# Fitting a nanobody to a helical face of acyl carrier protein

The site on acyl carrier protein posed a problem of mixed chemistry. Its helices displayed a phenylalanine, leucines and isoleucines, with a glutamine among them and charged groups close by. A binder had to cover the nonpolar surface while accommodating polar groups that are costly to remove from water.

Target sequence: MSSQQVPSSLRDILADILEISPEEVTPELGVGTIDNWDSFRHLQAILAIEGEYGVQFDPSRIAELTTVSLIQAELVAKGATL

Starting nanobody: QVQLQESGGGLVQAGGSLRLSCTTSGRTSSLKIVSWFRQAPGEEREFVGAIIPEDPLADYADSVKGRFTISRDNAKNTFYLQMNSLKTEDTAVYYCAAFERPLRPRGADADYWGQGTQVTVSS

All structures and binding effects described here were computed, and none was measured. Residues are numbered sequentially along each chain, not by an antibody scheme.

At the start, the nanobody's CDR2 loop lay against target Phe40 and Leu43, while CDR3 reached target Ile17, Gln44, Leu47 and Ala48. Each variant was made from, and compared with, the current lead, the best design up to that point. Throughout, swapped residues belong to the binder and their contact partners to the target.

## D55Y/L57V

In CDR2, Asp55 touched Leu43, and Leu57 lay against Ser39, Phe40 and Leu43. The double swap was predicted to bind better and became the current lead. Tyr55 reached Leu47 as well as Leu43, while Val57 gave up only Ser39. An aromatic ring probably suited the leucines better than a carboxylate, although this pair did not separate the two contributions.

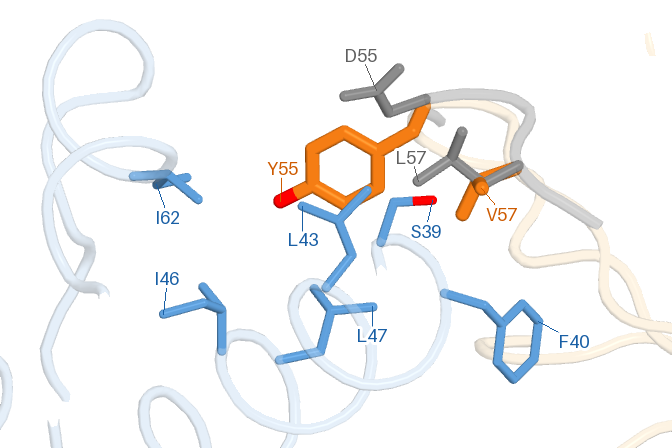
D55Y/L57V is shown near target Phe40, Leu43 and Leu47, with old side chains gray, new ones orange and target residues blue. These views use one predicted model apiece and draw its polar contacts as dashes; the description keeps to bonds found in a majority of the models.

## D59R/L103F

Asp59 in CDR2 rested on Phe40, near the like charge of Asp38, and Leu103 in CDR3 touched Ile17. The predicted effect was negative. The nanobody shifted, placing Arg59 against Ser39, His42 and Leu43, and Phe103 against Asp16, Ile17, Gln44 and Ala48. Arginine formed no salt bridge with Asp38, and binder Ile52 lost Phe40 and Gln44, so disturbed CDR2 packing may have outweighed the new contacts.

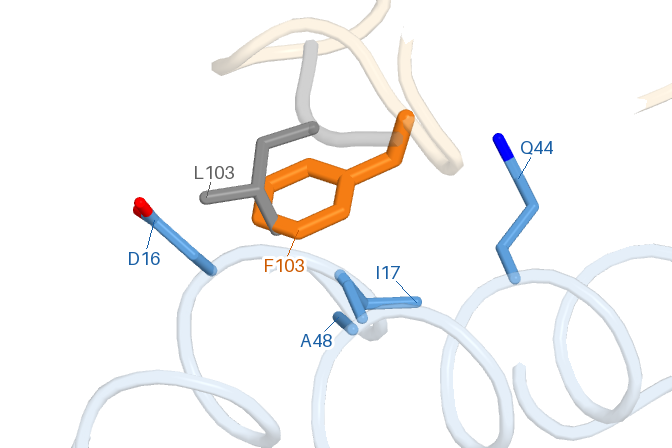
L103F is shown with target Asp16, Ile17, Gln44 and Ala48.

## L103V/R106K

Leu103 contacted Ile17, while Arg106, also in CDR3, sat near the similarly charged Arg41. By the model, this variant was much less likely to bind. Val103 made a backbone hydrogen bond to Gln44 but lost Ile17, and Lys106 had no lasting partner. Valine was perhaps too short, and a new salt bridge from binder Arg104 to target Glu19 evidently did not compensate.

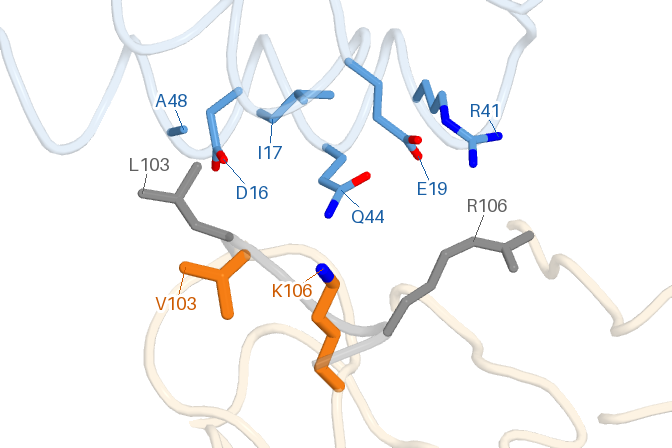
L103V/R106K is shown with target Ile17, Glu19, Arg41 and Gln44.

## I52V/R106Y

Ile52 in CDR2 spanned Phe40, Leu43 and Gln44, and Arg106 lay near Arg41. Swapping both was expected to hurt considerably. Val52 lost Gln44, Tyr106 only grazed Phe40 and Arg41, and binder Pro105 left Phe40. Thinner central packing may have cost more than was saved by removing the charge repulsion.

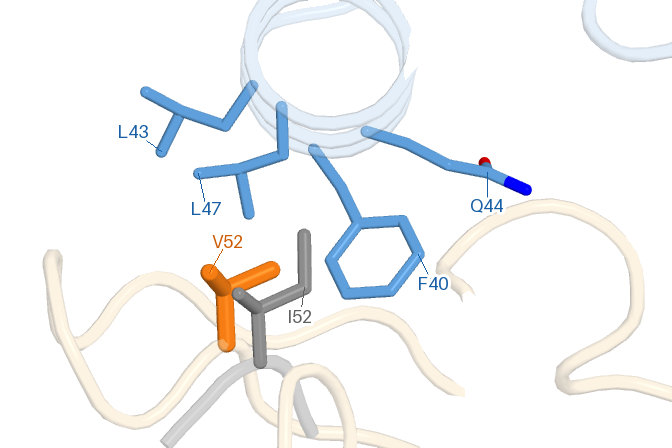
I52V is shown with target Phe40, Leu43, Gln44 and Leu47.

## V57Y/A58I

Val57 sat against Phe40 and Leu43, while its neighbor Ala58 just brushed Phe40. The variant was predicted to bind much worse. In an altered pose, Tyr57 met Leu43 and Ile62, Ile58 found no stable contact, and binder Arg104 lost its salt bridge to target Asp16. The added bulk probably displaced the loop from its seat.

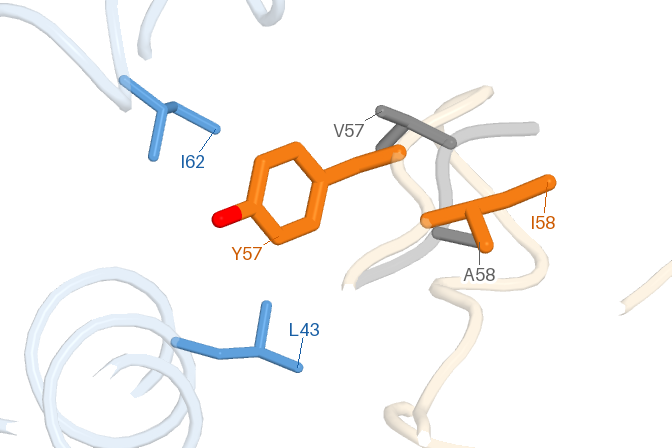
V57Y/A58I is shown near target Leu43 and Ile62, with the old binder laid onto the new pose.

## V57L/F99N

Val57 touched Phe40 and Leu43, whereas Phe99 in CDR3 had no consistent target partner. These swaps were expected to hurt. Leu57 regained Ser39, and Asn99 stayed out of contact. The contacts did not explain the decline, though losing the aromatic ring might have weakened the loop's internal support.

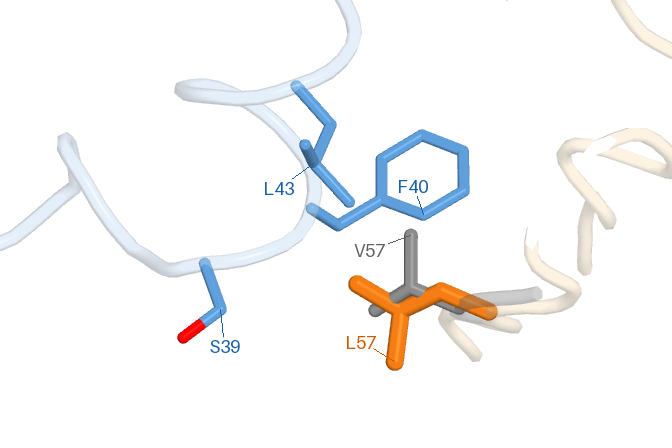
V57L is shown with target Ser39, Phe40 and Leu43.

## A50L

The methyl group of Ala50 in CDR2 lay against Phe40. The predicted effect of leucine was strongly negative. The nanobody could no longer be placed reliably on the target. A small residue here probably left room for the phenylalanine ring, and leucine, although more hydrophobic, would have filled that space.

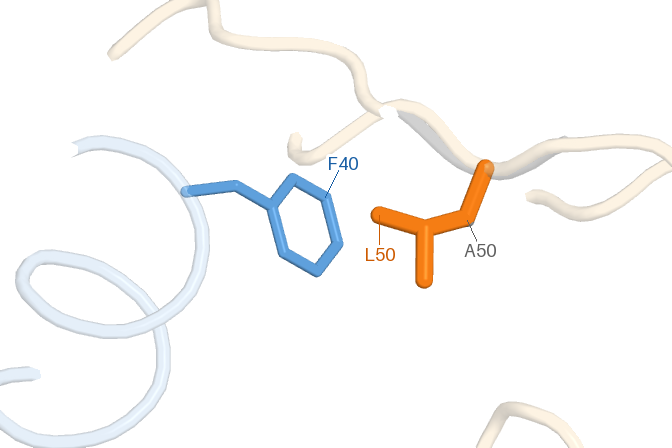
A50L is shown beside target Phe40, with the variant laid onto the earlier pose.

## L103F

Leu103, which touched Ile17, was now swapped alone. The variant was more likely to bind, by the model, and became the current lead. Phe103 kept Ile17 and added Ile13 and Ala48, suggesting that the broad ring covered this nonpolar patch more fully. The comparison also implicated Arg59 in the decline of D59R/L103F, showing how a partner can hide a useful swap.

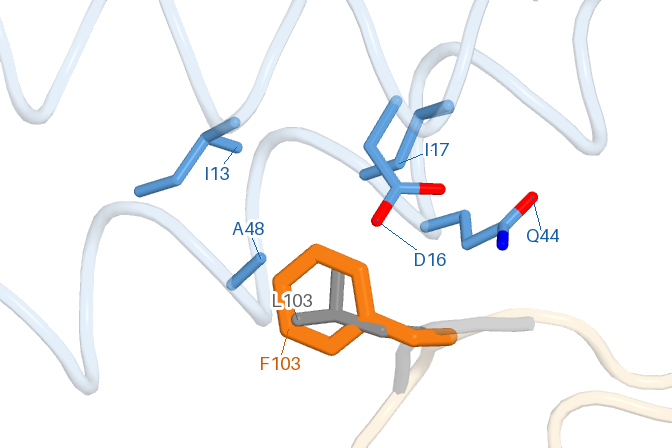
L103F is shown with target Ile13, Ile17 and Ala48.

## A108L

Ala108 in CDR3 made no lasting contact with the target. Predicted binding was essentially unchanged, and the swap was not kept. Leu108 also lacked a partner, so its extra nonpolar surface presumably had nothing to cover.

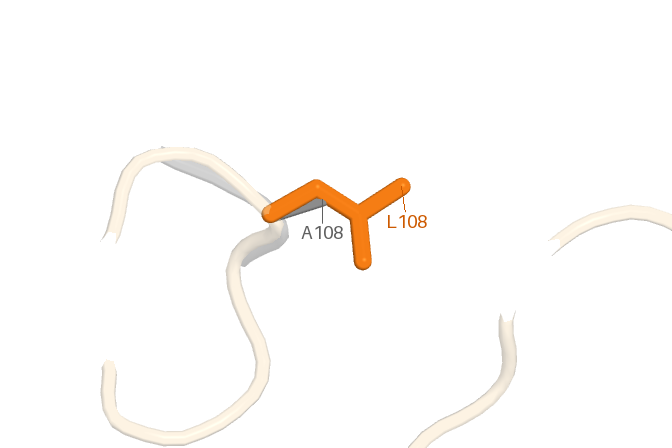
A108L is shown with no target residue close enough to draw.

## D59F/P105L

Asp59 and the CDR3 residue Pro105 both touched Phe40, with the aspartate also near Asp38. The model rated this variant far less likely to bind. No dependable pose emerged. Larger side chains may have crowded Phe40, or the loss of proline may have loosened CDR3.

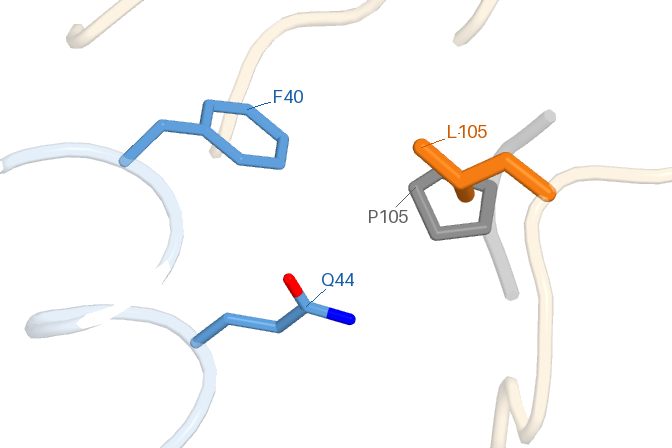
P105L is shown near target Phe40 and Gln44, with the variant laid onto the earlier pose.

## I52L/Y55H

Ile52 contacted Phe40, Leu43 and Gln44, and in the current lead Tyr55 covered Leu43, Leu47 and Ile62. The pair was expected to hurt badly. The pose moved, leaving Leu52 on Leu43 and Leu47, while His55 touched Ile62 and hydrogen-bonded to target Glu50. Binder Val57 lost Phe40 and Leu43. The new polar bond apparently could not replace the earlier nonpolar fit.

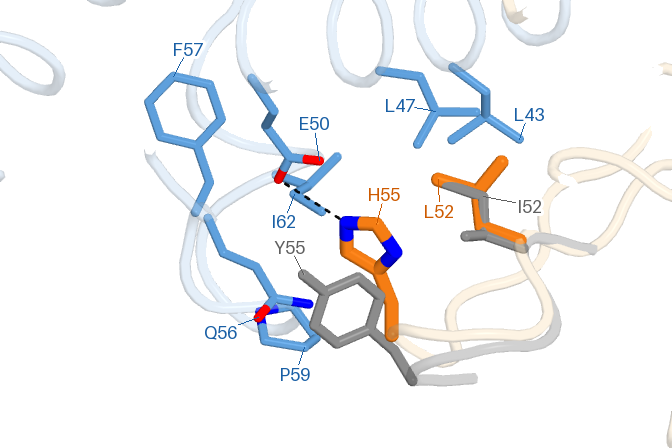
I52L/Y55H is shown near target Leu43, Leu47, Glu50 and Ile62, with the old binder laid onto the new pose.

## I52Y/D59V

Ile52 lay across Phe40, Leu43 and Gln44, and Asp59 also bordered Phe40. Much worse binding was predicted for this variant. Its placement was too uncertain for contacts to be assigned. Tyrosine may have been too large for the center of the interface, though Val59 could also have contributed.

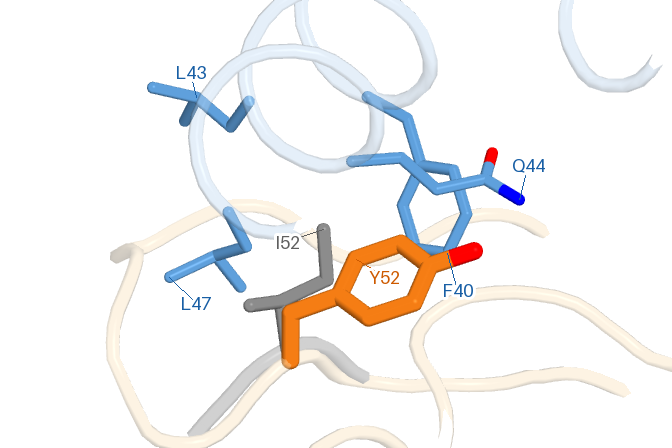
I52Y is shown near target Phe40, Leu43, Gln44 and Leu47, with the variant laid onto the earlier pose.

## F103I/R104G

Phe103 covered Ile13, Ile17 and Ala48, while Arg104 formed a salt bridge with Asp16. The swaps had a negative predicted effect. Ile103 only skimmed Asp16 and Gln44, and Gly104 scarcely reached Gln44. Aromatic packing and an ion pair disappeared together, and either loss could have mattered.

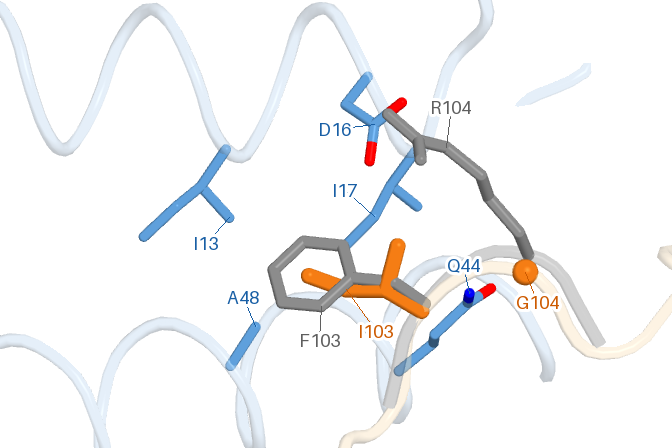
F103I/R104G is shown with target Ile13, Asp16, Ile17, Gln44 and Ala48.

## Y55V

Tyr55 stretched across Leu43, Leu47 and Ile62. With valine there, the nanobody was predicted to bind worse. Val55 retained only Leu43. This single swap suggested that nonpolar character was insufficient without the reach of the tyrosine ring.

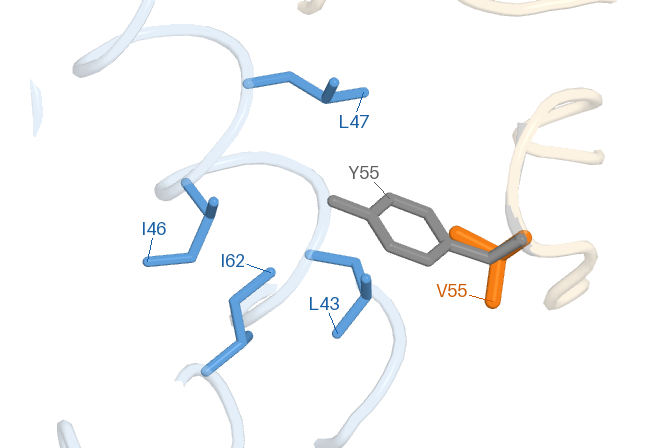
Y55V is shown with target Leu43, Ile46, Leu47 and Ile62.

## I33V

Ile33 in CDR1 made only glancing contact with Gln44. Shortening it by one carbon was expected to hurt greatly. Val33 had no persistent contact, binder Tyr55 lost Ile62, and binder Pro105 gained Gln44. These modest changes hardly explained so large an effect, but isoleucine may have braced the neighboring loops.

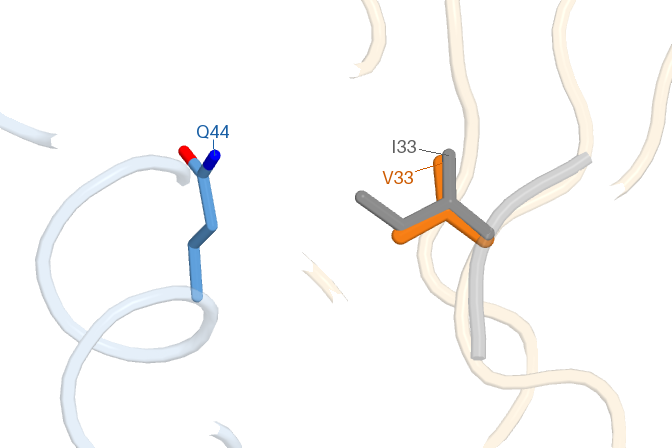
I33V is shown with target Gln44.

## L31I/P56G

Neither Leu31 in CDR1 nor Pro56 in CDR2 touched the target consistently. The predicted effect was positive, and both swaps passed into the current lead. Ile31 and Gly56 also lacked partners, so direct contacts offered no explanation. Glycine might have let the flanking binder residues Tyr55 and Val57 settle more comfortably, but neither swap was tested alone.

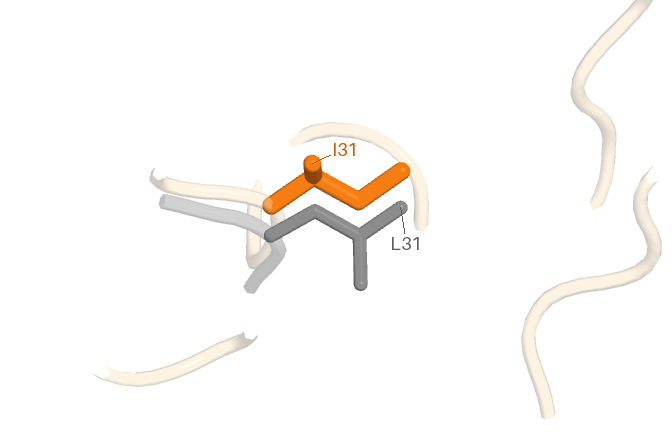
L31I is shown with no target residue close enough to draw.

## P102L

Pro102 in CDR3 rested on Leu47 and Ala48, and its backbone hydrogen-bonded to Gln44. Leucine made binding less likely, by the model. All these contacts survived, so the cause probably lay elsewhere, perhaps in the way proline's ring held the backbone in shape.

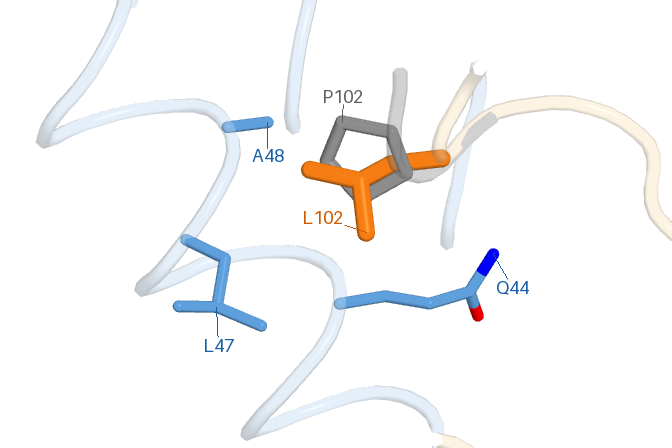
P102L is shown with target Gln44, Leu47 and Ala48.

## D59N/P102G

Asp59 touched Phe40 near Asp38, while Pro102 engaged Gln44, Leu47 and Ala48. This variant was predicted to bind far worse. The nanobody shifted, Asn59 lost contact, and Gly102 merely brushed Leu47 and Ala48 without the hydrogen bond. Binder Tyr55 also left Leu47 and Ile62. Glycine plausibly removed both packing and stiffness, although the share due to Asn59 remained unknown.

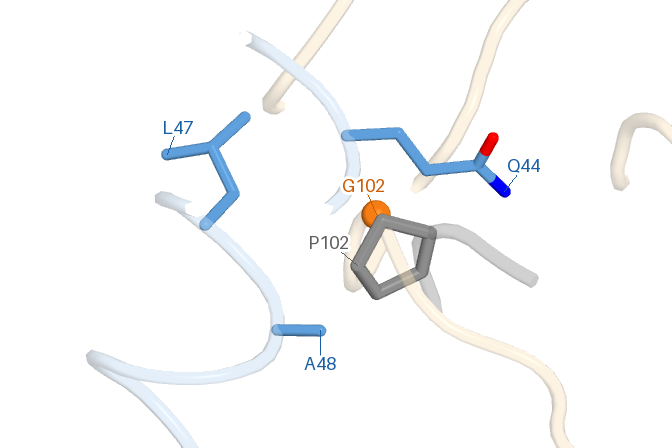
P102G is shown with target Gln44, Leu47 and Ala48.

## The resulting design

The best design of the series carried L31I/D55Y/P56G/L57V/L103F. It was predicted to bind far better than the starting nanobody, and its interface was modelled with confidence.

Final sequence: QVQLQESGGGLVQAGGSLRLSCTTSGRTSSIKIVSWFRQAPGEEREFVGAIIPEYGVADYADSVKGRFTISRDNAKNTFYLQMNSLKTEDTAVYYCAAFERPFRPRGADADYWGQGTQVTVSS

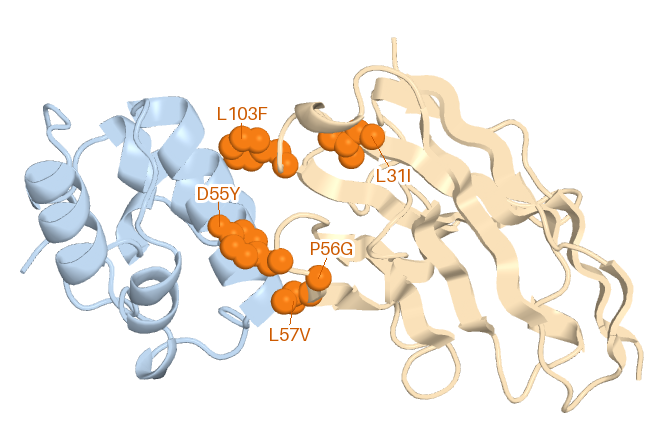
The final complex is shown with the target pale blue, the binder pale orange and side chains that differ from the start as orange spheres.

## What the target asked of a binder

The predictions favored nonpolar side chains of closely matched size around target Phe40 and Leu43: a small Ala50 and branched Ile52 and Val57, although the evidence at 52 and 57 came only from paired swaps. On either side they favored aromatic reach, with binder Tyr55 over target Leu43, Leu47 and Ile62, and binder Phe103 over target Ile13, Ile17 and Ala48. Beside target Gln44, they preferred the full length of binder Ile33 and the rigid Pro102 with its backbone hydrogen bond. The best design also kept binder Pro105 on target Phe40 and binder Arg104 paired with target Asp16.

The predictions argued against adding bulk around target Phe40, shortening the side chains that reached the outer patches, and replacing the contacting prolines of CDR3. Binder Asp59 and Arg106 both sat near like charges, yet every variant that replaced either was predicted to bind worse, always with a second swap present. On this surface, preserving the nonpolar fit appeared to matter more than relieving those repulsions or adding polar bonds.